# Changing a minibinder against a winged helix-turn-helix protein

The target is a winged helix-turn-helix domain-containing protein.

Target sequence: MSRPQLQDAWQAMRILKTFSLQQVRDAIEHTTLDSLKAFAKRLIAAKAIAENVDYEHITYTVLNAQYKPFKQPKNSDAKQKNSGRQRMWQSMRILNEFDAGQVASTADISVASARSYISILKKAGYIFVVKSAPRTGSVIERAGETTIYRMLKNTGPKRPVPKATGVFDPNTNELVEFNAVQRKTVKIAPVTLGEAHDFNS

Starting binder sequence: QNFERYARRIDRLFEVMDRFEDEGMDNEEYEQFIDLFQQFLDDFLEAYRNGRPLSEEEAEEYFELFQAFMAELDEILRERRRRQ

Folding the sequences together gives this model.
Amino acid sequence: MSRPQLQDAWQAMRILKTFSLQQVRDAIEHTTLDSLKAFAKRLIAAKAIAENVDYEHITYTVLNAQYKPFKQPKNSDAKQKNSGRQRMWQSMRILNEFDAGQVASTADISVASARSYISILKKAGYIFVVKSAPRTGSVIERAGETTIYRMLKNTGPKRPVPKATGVFDPNTNELVEFNAVQRKTVKIAPVTLGEAHDFNS
Amino acid sequence: QNFERYARRIDRLFEVMDRFEDEGMDNEEYEQFIDLFQQFLDDFLEAYRNGRPLSEEEAEEYFELFQAFMAELDEILRERRRRQ
Repeated sequence: MSRPQLQDAWQAMRILKTFSLQQVRDAIEHTTLDSLKAFAKRLIAAKAIAENVDYEHITYTVLNAQYKPFKQPKNSDAKQKNSGRQRMWQSMRILNEFDAGQVASTADISVASARSYISILKKAGYIFVVKSAPRTGSVIERAGETTIYRMLKNTGPKRPVPKATGVFDPNTNELVEFNAVQRKTVKIAPVTLGEAHDFNS
Repeated sequence: QNFERYARRIDRLFEVMDRFEDEGMDNEEYEQFIDLFQQFLDDFLEAYRNGRPLSEEEAEEYFELFQAFMAELDEILRERRRRQ
């Protein structure tokens, strides 16, 4: 397994928390169970994960999500990491279903950046809302409830690049316009209330 | 016309944000910048989608704030480089 594949595997394990090797293989593409077994043995030896032998299946649990299974470049203070948007894109591809907090945590980036990129990808039709965060109910009923998204178009490993009216997708070499996706879905006449301009209020 | 001018400026802001994130920017001021940018982007796209004129007065107020944020964030990055 190459270093990028090992990075994706470890990120997938951290995202899943409790996992089988098949789940990791399905999440990261282009790897084998034998390669993942070898990597898992190293992680067990480092006490980063534990093996759970239960019934019909072997599962693993992440013990130390902060473990660093790769050497960092000598002259780096973290500059050699993938970009924040690239890390967020990989997180969304692996999670497949996620909220902004999960993307932010697994990509090591702010929640505001995750919300912004998710919003852009949603507008371009790459992801869709599965469950909206509740706007009513008690404080307790609303606590911990977040908008859940799901991947609709996983075009490949390279992040879509935001533009004002769409995204450029390096995996397909196409500009995906927001208008094309939104025109297909919008038949809603504007509400006549006269004030749909408060987005942060 | 008006939309194309602001679309090019928005494209530049996306590039600036990509650079800040590549440099590891994640502080509270950057989060405020992101939130303000998302608010403007939503306004821009709503106007564009519905064929309504984009208020130049409001748009220029946003871009004045963006420039102020970018200047402060650039100063933070310059300070980090000096400490390296």

All structures and binding effects described here are computed by a model rather than measured.

## Tyr30Thr/Gln39Thr/Glu46Tyr

What happens to binding when Tyr30Thr/Gln39Thr/Glu46Tyr is introduced?

Predicted binding decreases, so the starting design remains the running best. Beforehand, the binder's Tyr30 only grazes target Ser113, while its Gln39 and Glu46 have no consistent partner on the target. The variant cannot be placed reliably, so the contacts do not explain the decline.

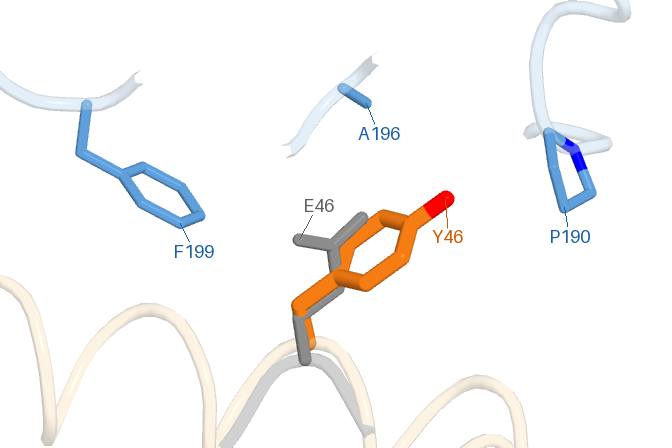
Glu46Tyr overlaid on the earlier pose near target Pro190, Ala196 and Phe199, with the old side chain gray, the new one orange and target residues blue. Each close-up shows one of several predicted models, with close polar atoms joined by dashes; only those that persist from model to model count as bonds in the text.

## Gln38Met

What's the likely effect of Gln38Met?

A large gain in binding is predicted, and this variant becomes the running best. Gln38, in the binder's second helix, hydrogen-bonds to target Ser116. Methionine instead rests against both Ser116 and Ile120 of the target. A flexible, nonpolar side chain that reaches the isoleucine appears to be worth more here than the hydrogen bond.

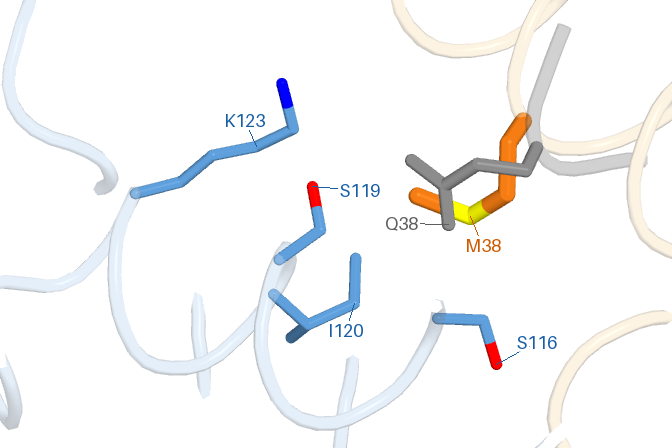
Gln38Met beside target Ser116, Ser119, Ile120 and Lys123.

## Phe14Met/Asp22Gln/Arg49Thr

Does Phe14Met/Asp22Gln/Arg49Thr improve complementarity with the target?

No, modelled binding worsens greatly, and the changes are dropped. In the running best, Phe14 of the first helix lies against target Ile120, Pro162 and Lys163, and its backbone hydrogen-bonds to target Arg85. Binder Asp22 meets target Ser83 and Gly84, while binder Arg49 brushes the target loop around Asn179. The variant has no dependable pose. Losing the aromatic ring is a plausible cause, but that change is not isolated.

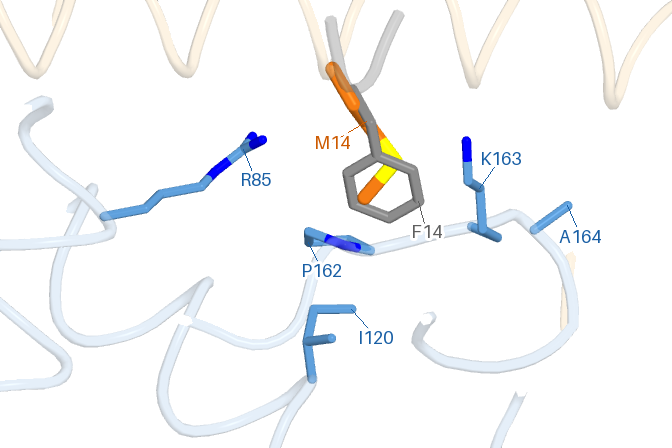
Phe14Met overlaid on the earlier pose, with target Arg85, Ile120, Pro162, Lys163 and Ala164.

## Glu31Asn

If we introduce Glu31Asn, should we expect the binder to improve?

No, expect a decline, so Glu31 stays. This second-helix glutamate touches target Ala112 and forms a salt bridge with target Arg115. The shorter, neutral asparagine keeps only the alanine contact, which suggests that the charge pairing helps in this design.

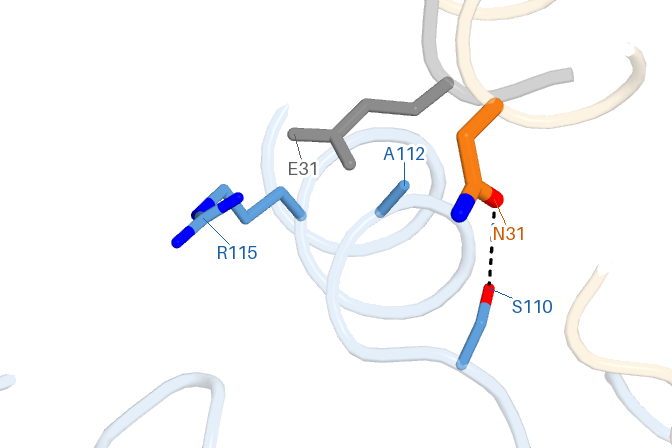
Glu31Asn near target Ser110, Ala112 and Arg115.

## Phe14Met/Met17Arg/Asp22Trp

How does binding respond to Phe14Met/Met17Arg/Asp22Trp?

Computed binding falls sharply, and the running best stands. All three changes lie in the first helix. They remove the ring that sits against target Ile120 and Pro162, put a positive charge where Met17 skims target Arg85, and add bulk where Asp22 meets target Ser83 and Gly84. Any of these could hurt, and no trustworthy pose emerges. Both variants containing Phe14Met fare very poorly, which casts suspicion on it without proving it responsible.

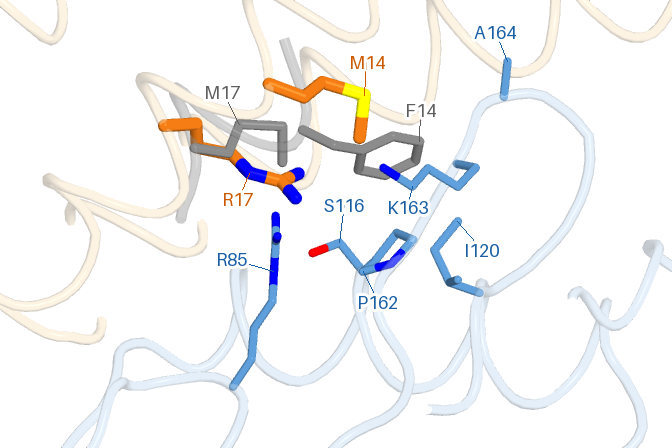
Phe14Met/Met17Arg overlaid on the earlier pose, among target residues including Arg85, Ser116, Ile120 and Pro162.

## Glu21Phe

What is Glu21Phe likely to do?

A large loss in binding is predicted, so Glu21 is retained. From the first helix, it makes a salt bridge with target Arg85, hydrogen-bonds to target Ser113 and touches target Ile109. Phenylalanine meets the same residues without the polar bonds, and the binder shifts. The bulky ring may be hard to accommodate here.

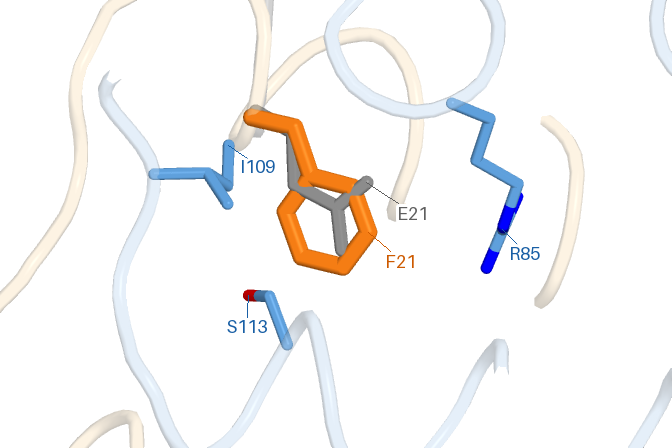
Glu21Phe with target Arg85, Ile109 and Ser113, the old binder superimposed on the new pose.

## Met38Ile

Does Met38Ile give a better fit at the interface?

No, predicted binding is much worse, and methionine stays. Met38 sits against target Ser116 and Ile120, whereas isoleucine makes only glancing contact with them and with target Ser119. Being nonpolar is apparently not enough, and the shorter, branched side chain probably lacks the reach.

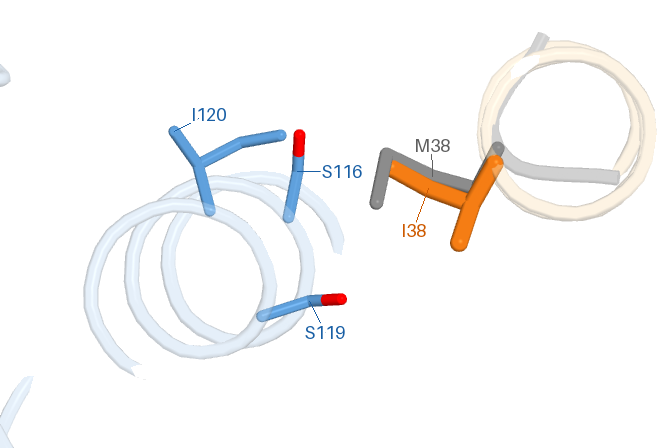
Met38Ile with target Ser116, Ser119 and Ile120, the old binder superimposed on the new pose.

## Asp18Glu

Should we expect an improvement from Asp18Glu?

Yes, improvement is expected, and the change joins Gln38Met in the running best. Asp18, in the first helix, has salt bridges to target Arg85 and Arg159 in the starting design, but merely leans on Arg85 once Met38 is present. Glutamate restores those bridges, plausibly because it is one carbon longer.

Other contacts adjust too. The backbone of binder Met25 gains a hydrogen bond to target Ser110, while binder Glu21 loses its bond to target Ser113.

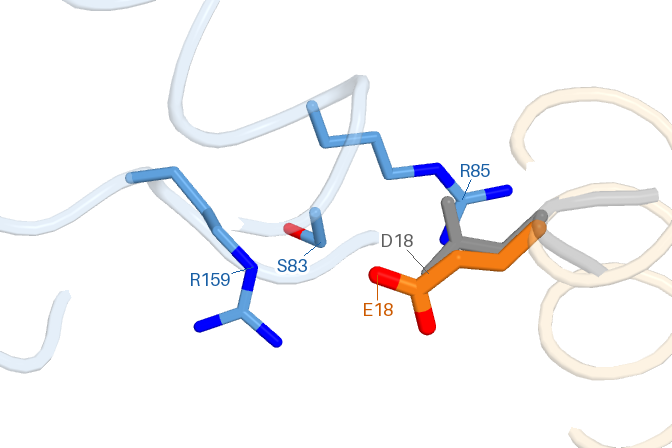
Asp18Glu with target Ser83, Arg85 and Arg159, the old binder superimposed on the new pose.

## Met25Lys/Leu41Trp/Arg49Gln

What happens to binding with Met25Lys/Leu41Trp/Arg49Gln?

Predicted binding increases, and all three changes enter the running best. In the binder's loop, Lys25 trades methionine's backbone hydrogen bond for contact along target Asp108, Ile109 and Ser110. In the second helix, Leu41 touches only target Lys123. Tryptophan also reaches target Ile120 and Phe178, and hydrogen-bonds to the backbone of target Ala164. Binder Arg49 bonds to the target backbone at Phe178 and Asn179, whereas glutamine does so at Asn179 and Val181.

The broad tryptophan ring seems well suited to this partly nonpolar patch, but the pose also moves, and no single change can take the credit.

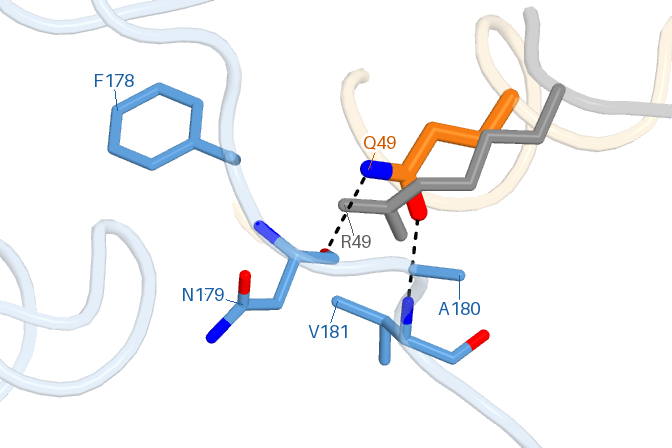
Arg49Gln along target Phe178, Asn179, Ala180 and Val181.

## Glu21Val

What's the likely effect of Glu21Val?

Likely no real change in predicted binding, so the running best keeps Glu21. Valine still touches target Gly84 and Ile109, but gives up the salt bridge to target Arg85 and the hydrogen bonds to the target backbone. Those polar bonds therefore seem dispensable. Size may better explain the result with phenylalanine, although that variant comes from an earlier running best.

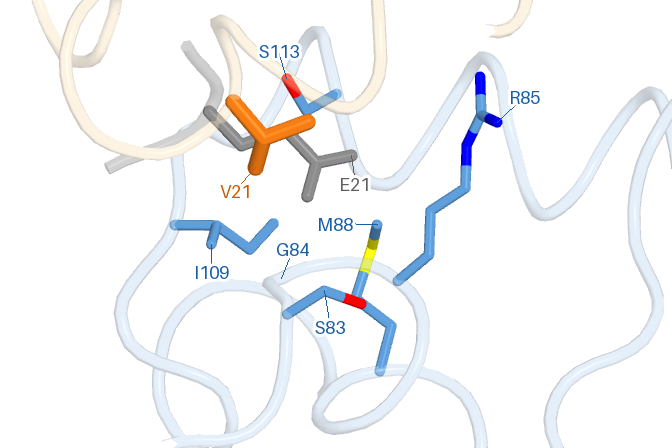
Glu21Val among target residues including Gly84, Arg85, Ile109 and Ser113.

## Lys25Thr

Does Lys25Thr make the binder more complementary to the target?

No, modelled binding worsens, and Lys25 remains. Lysine stretches along target Asp108, Ile109 and Ser110, while threonine scarcely reaches Ser110. Nearby, binder Glu21 loses its hydrogen bonds to the target backbone. Lysine's length probably helps, as may its positive charge near the aspartate.

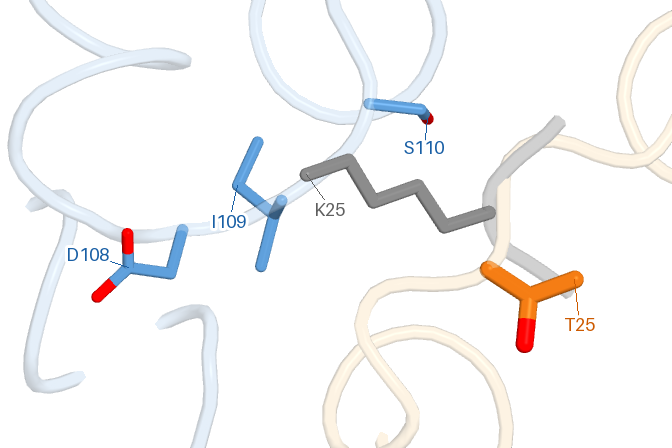
Lys25Thr beside target Asp108, Ile109 and Ser110.

## Glu18Met/Asp22Tyr/Trp41Phe

If we introduce Glu18Met/Asp22Tyr/Trp41Phe, should the binder improve?

No, expect a steep decline, and none of the changes is kept. Met18 still touches target Ser83 and Arg85 but cannot form glutamate's salt bridges. Position 22 exchanges a salt bridge with target Arg87 for contact with target Lys79. Phe41 loses tryptophan's contact with target Ile120 and has no ring NH to bond to target Ala164. This variant alone cannot separate these losses.

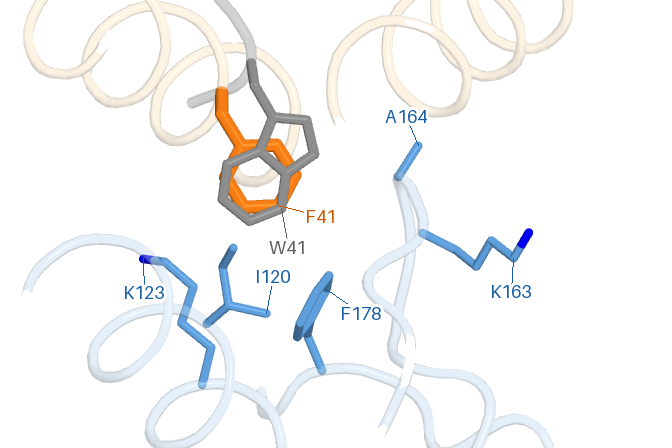
Trp41Phe with target Ile120, Lys123, Lys163, Ala164 and Phe178.

## Asp22Tyr

What happens to binding with Asp22Tyr alone?

Predicted binding stays about level, and the running best is unchanged. The salt bridge to target Arg87 gives way to faint contact with target Arg87 and Asp108, apparently at little cost. This points to Glu18Met, Trp41Phe or both as the source of the previous decline.

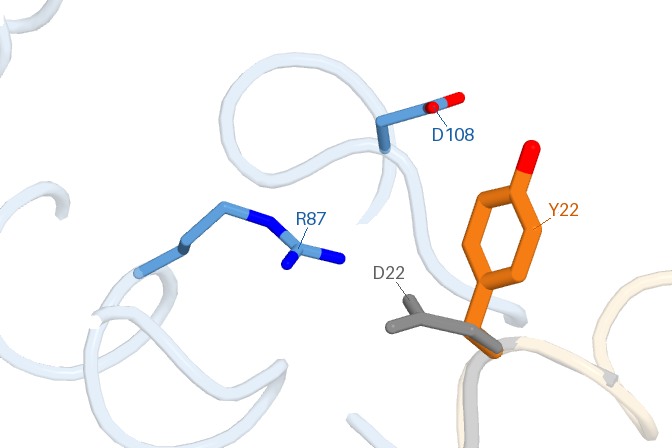
Asp22Tyr with target Arg87 and Asp108, the old binder superimposed on the new pose.

## Phe44Ile/Tyr48Val/Gln49Asn

What is the likely result of Phe44Ile/Tyr48Val/Gln49Asn?

A loss in binding is predicted, so the variant is set aside. In the second helix, Phe44 rests on target Ala164 and Thr165, Tyr48 also meets Thr165, and Gln49 bonds to the target backbone. None of the smaller replacements holds a lasting contact. The binder shifts, and its Trp41 loses the hydrogen bond to target Ala164. As a group, these positions seem to need their reach.

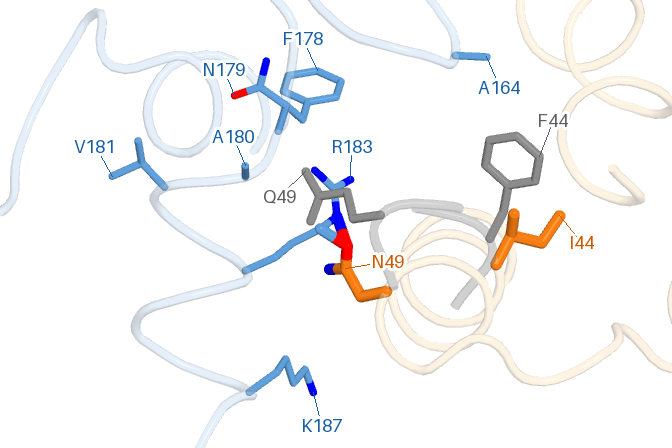
Phe44Ile/Gln49Asn near target residues including Ala164, Phe178, Asn179 and Val181.

## Ile10His

Does Ile10His improve the fit with the target?

No, computed binding worsens, and Ile10 stays. Both side chains touch target Ala164 from the first helix, but with histidine the pose moves and binder Phe44 parts from target Ala164 and Thr165. The more polar ring may unsettle the packing around it.

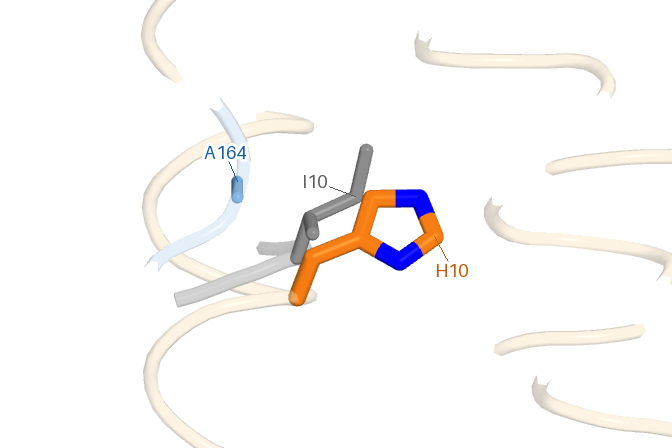
Ile10His with target Ala164, the old binder superimposed on the new pose.

## Asp18Glu/Met25Lys/Gln38Met/Leu41Trp/Arg49Gln

Which design is best overall?

It carries Asp18Glu/Met25Lys/Gln38Met/Leu41Trp/Arg49Gln. It is predicted to bind far better than the start, and its interface is modelled with confidence.

Final sequence: QNFERYARRIDRLFEVMERFEDEGKDNEEYEQFIDLFMQFWDDFLEAYQNGRPLSEEEAEEYFELFQAFMAELDEILRERRRRQ

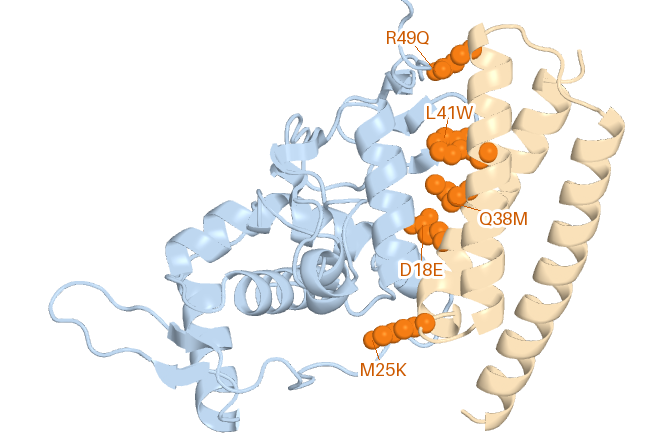
The final complex, with the target pale blue, the binder pale orange and side chains that differ from the start as orange spheres.

## What does this target want from a binder?

The predictions favor nonpolar packing around target Ile120. The clearest case is a long, flexible methionine at binder position 38. Binder Phe14 and Trp41 share that patch, though their support comes from combined changes. Beside it, the favored design places its Ile10, Phe44 and Tyr48 against the target loop at Ala164 and Thr165.

Around this center, the predictions favor polar side chains with reach: Glu18 for target Arg85 and Arg159, Lys25 along target Asp108 to Ser110 and, less certainly, Gln49 for the target backbone at Asn179 and Val181. Glutamate is also preferred to asparagine at binder position 31, although its salt bridge is absent from the final model.

Not every salt bridge appears essential, since the binder tolerates valine at 21 or tyrosine at 22. The predictions argue against short, branched residues at 25 and 38, phenylalanine at 21, histidine at 10, and shrinking positions 44, 48 and 49 together.